# Designing a nanobody against CcmA

The target is CcmA, a bacterial protein involved in cell shape determination.

Target sequence: MDISKTKAVIGEGAHFSGTISNAKSIEINGTVEADLEAEKVSIGPEGEFRGAIKSDLVVISGHYHGEMHAHSVWATETAQIAGEVHYQSLQMDRGAALNCRVVHNWTEDTGNSVAEPEDEDAASDDAETGDEAS

Starting nanobody, numbered sequentially: QVQLQESGGGLVQAGGSLRLSCAASGSSVRDNDVTWYRQAPGKQREWVATMLYQGYPAYASSVEGRFTLSRDNAKNTVYLQMNSLKPEDTAVYYCNLEEYDGDYWGQGTQVTVSS

All structures here are modelled, and each effect on binding comes from a calculation rather than an experiment.

## Trial 1: D33W + T50F

D33W + T50F is predicted to weaken binding. In the starting nanobody, our first working design, Asp33 in CDR1 forms a salt bridge with target Lys40, and Thr50 in CDR2 rests against target Leu57. The mutations remove that charge and add bulk at both sites. Either could be responsible, as the variant has no reliable placement.

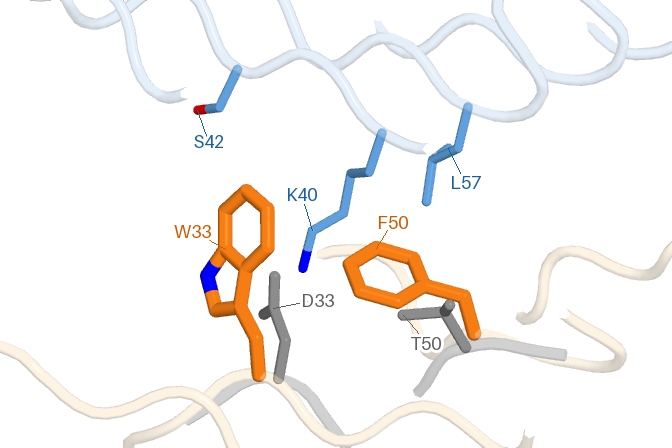
D33W + T50F on the earlier pose, with old side chains gray, new ones orange and target Lys40, Ser42 and Leu57 blue. Only one of the repeated predictions is pictured each time, with dashes for its possible hydrogen bonds; the description keeps to bonds found in a majority of the models.

## Trial 2: L52Y + Q54I

This CDR2 pair scores below the working design. Leu52 sits against a hydrophobic patch of target Leu57, Val59 and Trp74, while Gln54 also contacts Trp74. Tyrosine may be too large here, though the uncertain pose leaves that a guess.

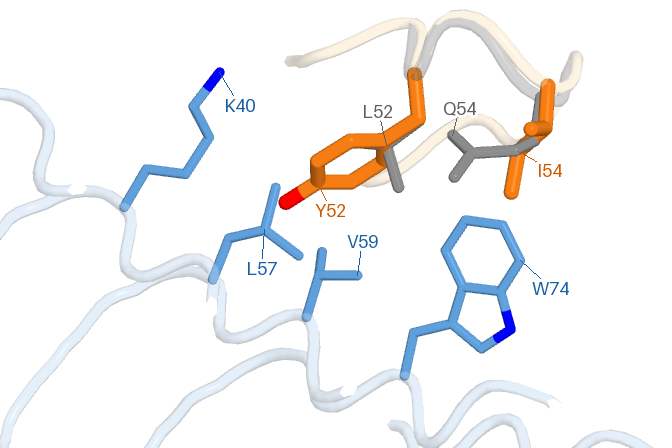
L52Y + Q54I on the earlier pose, near target Leu57, Val59 and Trp74.

## Trial 3: D33E + E98A

The pair is predicted to impair binding. Glu98 in CDR3 forms salt bridges with target Lys24 and Lys40 and a hydrogen bond with Ser25, none of which an alanine side chain can make. That seems likelier to matter than lengthening the acid at 33, but no dependable pose emerges.

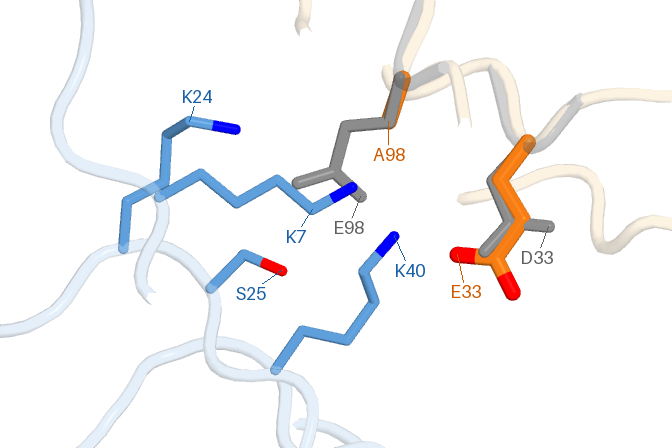
D33E + E98A on the earlier pose, near target Lys24, Ser25 and Lys40.

## Trial 4: T50W + P57A

T50W + P57A is predicted to boost binding greatly, and the variant becomes the working design. Trp50 keeps the contact with target Leu57 and also reaches Lys40, plausibly covering more nonpolar surface than threonine can. Framework Trp47 gains a hydrogen bond to target Asp56 and contact with His71, while binder Leu52 loses target Val59 and binder Ala58 loses target Leu57.

Neither proline nor alanine at binder position 57 steadily touches the target, although the swap could help by freeing the backbone.

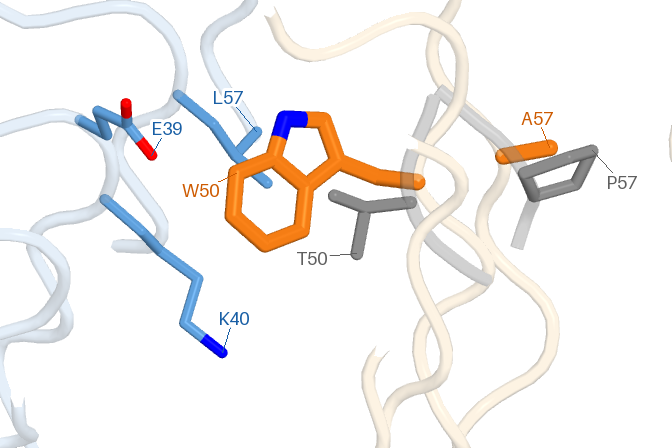
T50W + P57A, with target Glu39, Lys40 and Leu57.

## Trial 5: N96P + D103N

This variant scores far below the working design. Both CDR3 residues hold target Lys24, Asn96 through a hydrogen bond and Asp103 through a salt bridge. The mutations remove the former's amide and the latter's charge, and proline may also distort the backbone. The binder's position becomes uncertain.

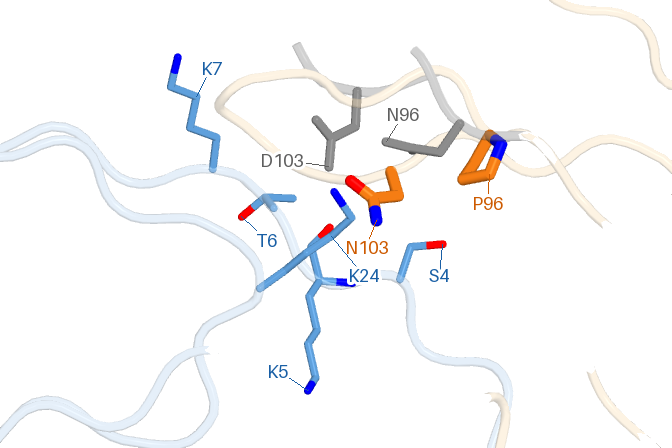
N96P + D103N on the earlier pose, near target Lys7 and Lys24.

## Trial 6: Y100W + D103N

Together these are predicted to diminish binding sharply, leaving no trustworthy pose. Tyr100 only grazes target Lys7, so its contacts say little about tryptophan's effect. Asn103 again gives up the salt bridge to target Lys24, but it has not been tested alone.

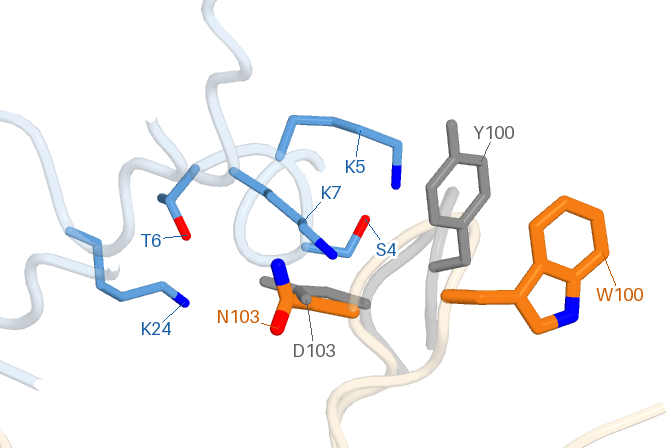
Y100W + D103N, with target Lys5, Lys7 and Lys24.

## Trial 7: D33S + L52G

D33S + L52G is predicted to weaken binding severely. Serine cannot form the salt bridge to target Lys40, and glycine has no side chain to cover target Leu57 and Trp74. Either loss could explain why the model cannot place the binder reliably.

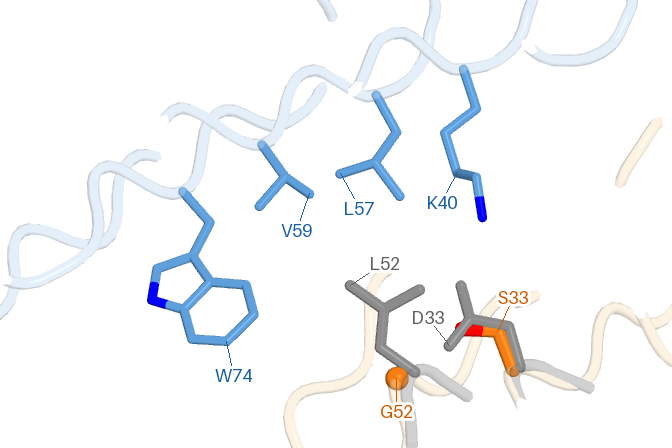
D33S + L52G on the earlier pose, near target Lys40, Leu57 and Trp74.

## Trial 8: W50T + Y53N

The combination scores far below the working design, with an unresolved binding mode. Restoring threonine removes the ring lying against target Lys40 and Leu57, whereas Tyr53 has no stable target contact to lose. This supports a role for Trp50, though Tyr53 might help shape CDR2.

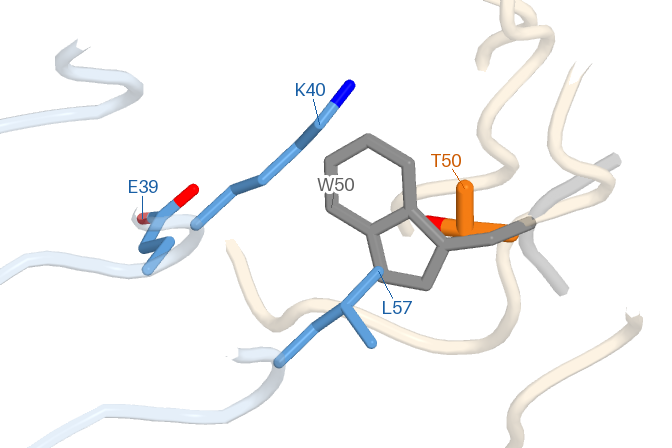
W50T, with target Glu39, Lys40 and Leu57.

## Trial 9: W50P + L52R

These mutations are predicted to impair binding greatly. Trp50 and Leu52 jointly cover target Leu57. Proline removes the large ring and restricts the backbone, while arginine brings charge to a nonpolar patch. Both look unsuitable, but no credible pose is available to show it.

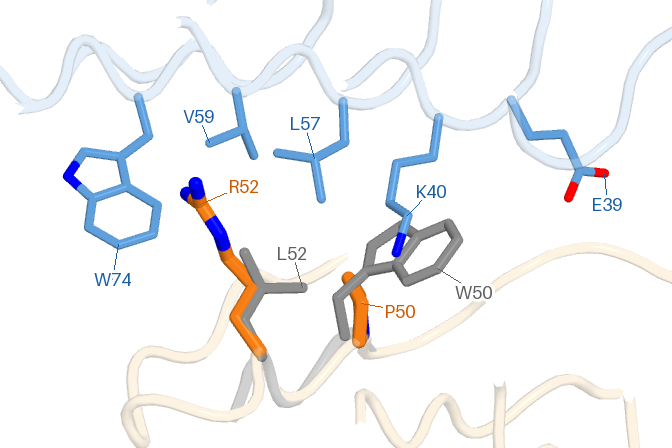
W50P + L52R on the earlier pose, near target Lys40, Leu57 and Trp74.

## Trial 10: E98H + D103Y

E98H + D103Y is predicted to diminish binding substantially. In the working design, Glu98 contacts target Lys7, Ser25 and Lys40, and Asp103 pairs with Lys24. Removing both acids probably matches this lysine-rich surface poorly, although the new arrangement is uncertain.

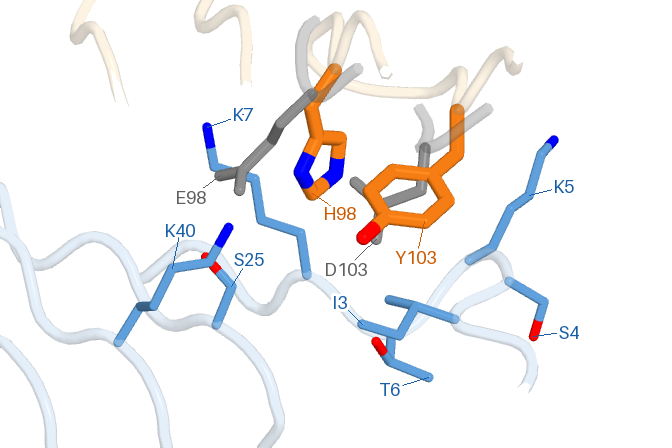
E98H + D103Y, with target Lys7, Ser25 and Lys40.

## Trial 11: Y100F + D103L

This pair is predicted to strengthen binding and is carried into the working design. Leu103 trades the salt bridge for packing against target Thr6, Lys7 and Lys24, while framework Trp105 loses its Lys24 contact. Phe100, like the tyrosine, only brushes target Lys7.

So position 103 does not need a charge. Lysine has a long nonpolar stem, which leucine may fit better than asparagine or tyrosine, though each was tested alongside another mutation.

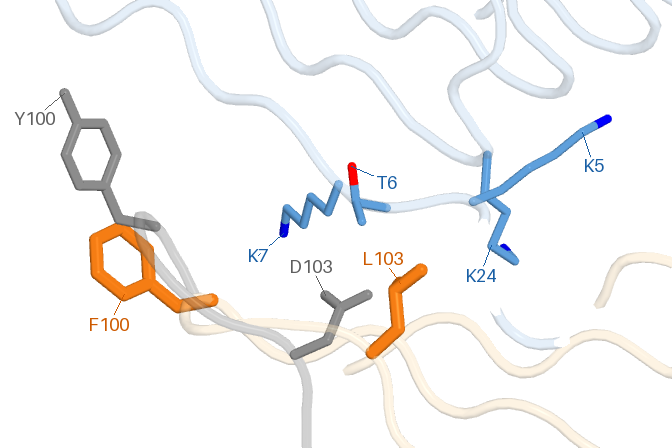
Y100F + D103L, with target Thr6, Lys7 and Lys24.

## Trial 12: Y56E + Y59K

The variant scores far below the working design and cannot be docked with confidence. In CDR2, Tyr56 lies against target Trp74 and Gln91, and Tyr59 lightly touches His71. A short, charged glutamate may cover Trp74 poorly, but Lys59 could also be responsible.

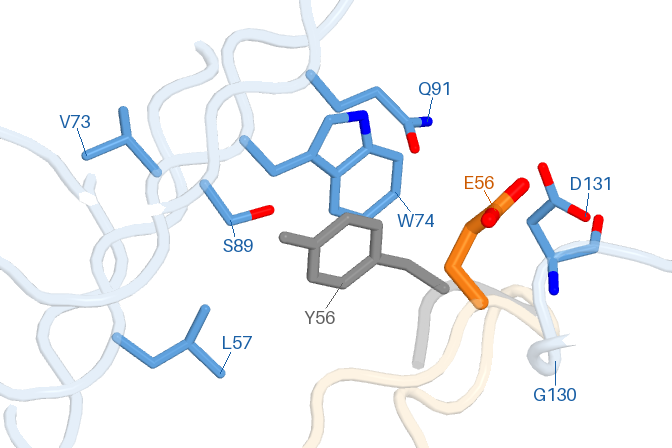
Y56E on the earlier pose, near target Trp74 and Gln91.

## Trial 13: Y56K + Y59W

Y56K + Y59W is predicted to leave binding about unchanged, so the working design stays. Lys56 preserves the contacts with target Trp74 and Gln91, probably through its stem, and Trp59 remains marginal at His71.

The pose shifts, with gains and losses that may cancel. Binder Thr35 and Trp50 pick up target Lys24, and Trp47 picks up Glu39, while Trp47 and Ser61 lose target His71.

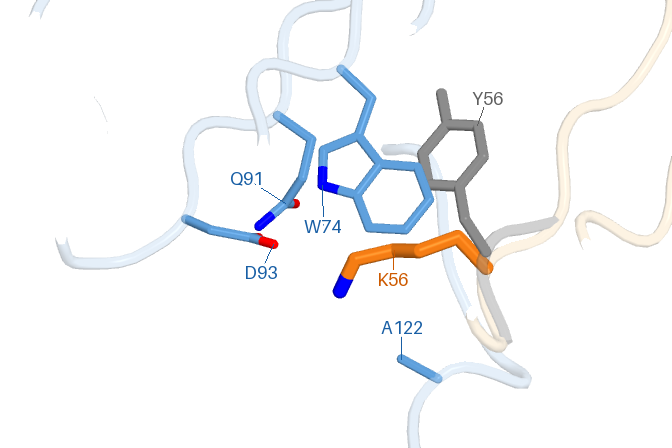
Y56K with the old binder laid onto the new pose, near target Trp74, Gln91 and Asp93.

## Trial 14: Q54F + A57S

The two are predicted to weaken binding drastically. Gln54 contacts target Trp74, while Ala57 has no steady partner. Phenylalanine might seem a natural match for tryptophan, yet no convincing pose results, and the contacts do not explain why.

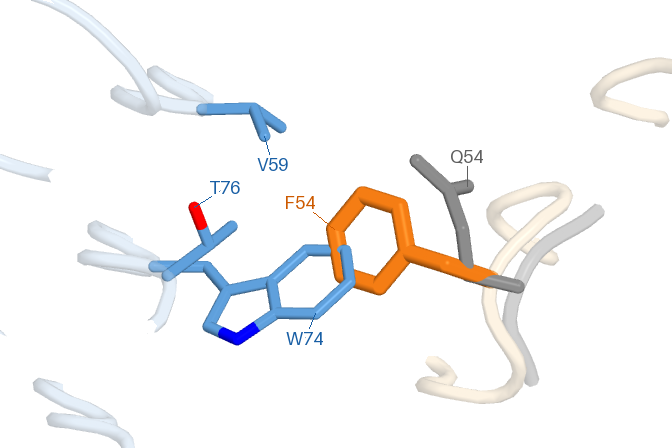
Q54F on the earlier pose, near target Val59, Trp74 and Thr76.

## Trial 15: Q54I + Y56K

This variant scores below the working design. Ile54 still touches target Trp74, and Lys56 keeps Trp74 and Gln91 while adding a salt bridge to Asp93. However, the pose shifts: binder Trp47 exchanges target His71 for Glu39, Leu52 exchanges target Leu57 for Val59, and Ala58 regains target Leu57.

A new salt bridge therefore need not improve the whole interface. Since Lys56 is tolerated in trial 13, Ile54 is a suspect, though that comparison also differs at position 59.

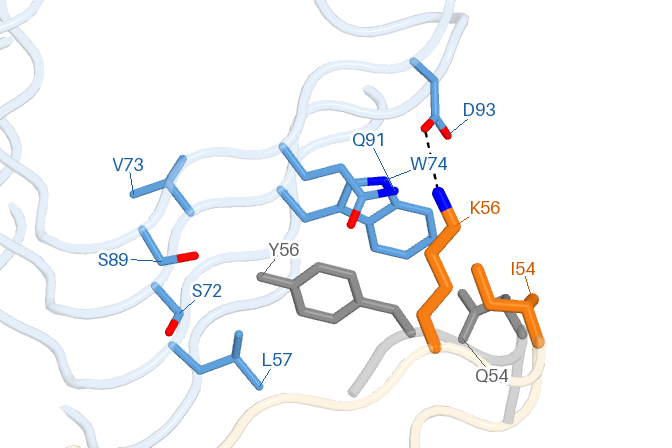
Q54I + Y56K, with target Trp74, Gln91 and Asp93.

## Trial 16: A58T + D101Y

A58T + D101Y is predicted to improve binding, giving a new working design. Where Ala58 in CDR2 only skims target Ser72, threonine fits against it and forms a hydrogen bond.

Position 101 in CDR3 has no lasting target contact before or after. Its neighbor Phe100, though, gains a backbone hydrogen bond to target Lys7 and contacts with Val9 and Glu27. Tyr101 may help position the loop, so either mutation could contribute.

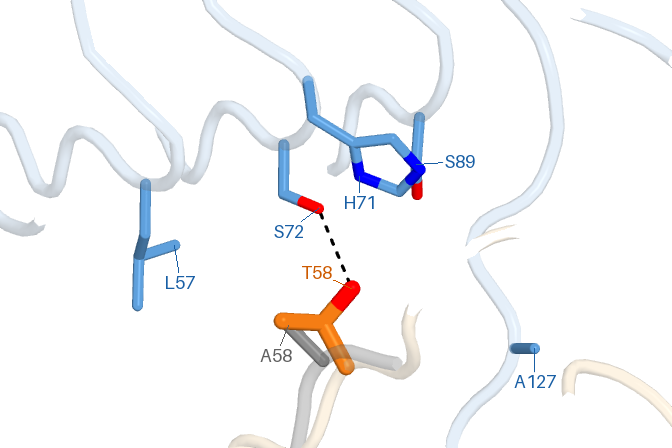
A58T, with target Leu57, His71 and Ser72.

## Trial 17: T35G + E98V

The pair is predicted to impair binding severely, and its pose is unreliable. Thr35 in CDR1 has only slight contact with target Lys24, but Glu98 now forms salt bridges with Lys7, Lys24 and Lys40 and a hydrogen bond with Ser25. Valine can make none of these, the likelier cause, although glycine could also loosen the fold.

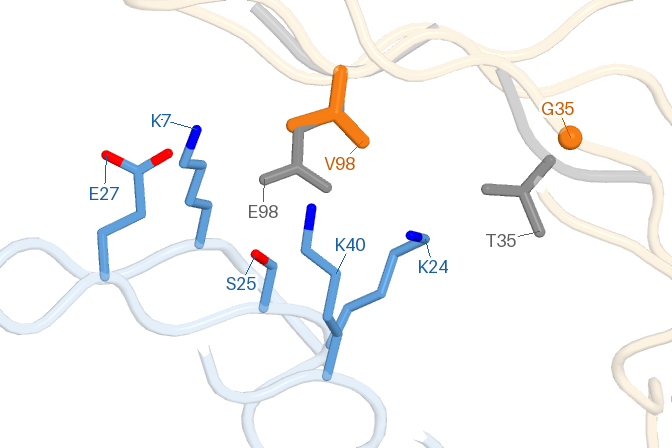
T35G + E98V on the earlier pose, near target Lys7, Lys24, Ser25 and Lys40.

## The final design

The best design comes from trial 16 and carries T50W + P57A + A58T + Y100F + D101Y + D103L. It scores far above the starting nanobody, with a confidently modelled interface.

Final sequence: QVQLQESGGGLVQAGGSLRLSCAASGSSVRDNDVTWYRQAPGKQREWVAWMLYQGYATYASSVEGRFTLSRDNAKNTVYLQMNSLKPEDTAVYYCNLEEFYGLYWGQGTQVTVSS

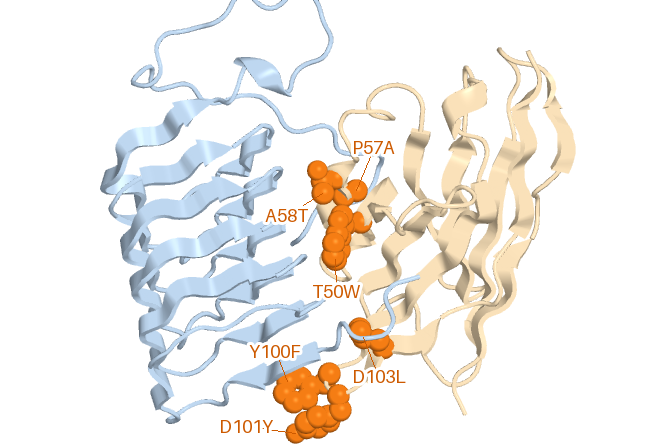
The final complex, with the target pale blue, the binder pale orange and side chains that differ from the start as orange spheres.

## What CcmA wants from a binder

At target Lys7, Lys24 and Lys40, the predictions favor a mix of charge and nonpolar packing. Keep binder Glu98 among the lysines, Asp33 facing Lys40, and Asn96 hydrogen bonding to Lys24. Leucine suits position 103, and Phe100 can reach target Val9 and Glu27.

Around target Leu57 and Trp74, they favor binder Trp50 and the medium-sized hydrophobic Leu52, with Gln54 retained. Position 56 takes tyrosine or possibly lysine, either able to lie along Trp74. The small, polar Thr58 suits target Ser72, while framework Trp47 covers target Asp56 and His71.

The predictions argue against removing the acid at 98, shrinking Trp50, placing glycine, arginine or tyrosine at 52, or making 54 hydrophobic. Every mutation was tested in a pair, so these preferences remain inferences about individual positions.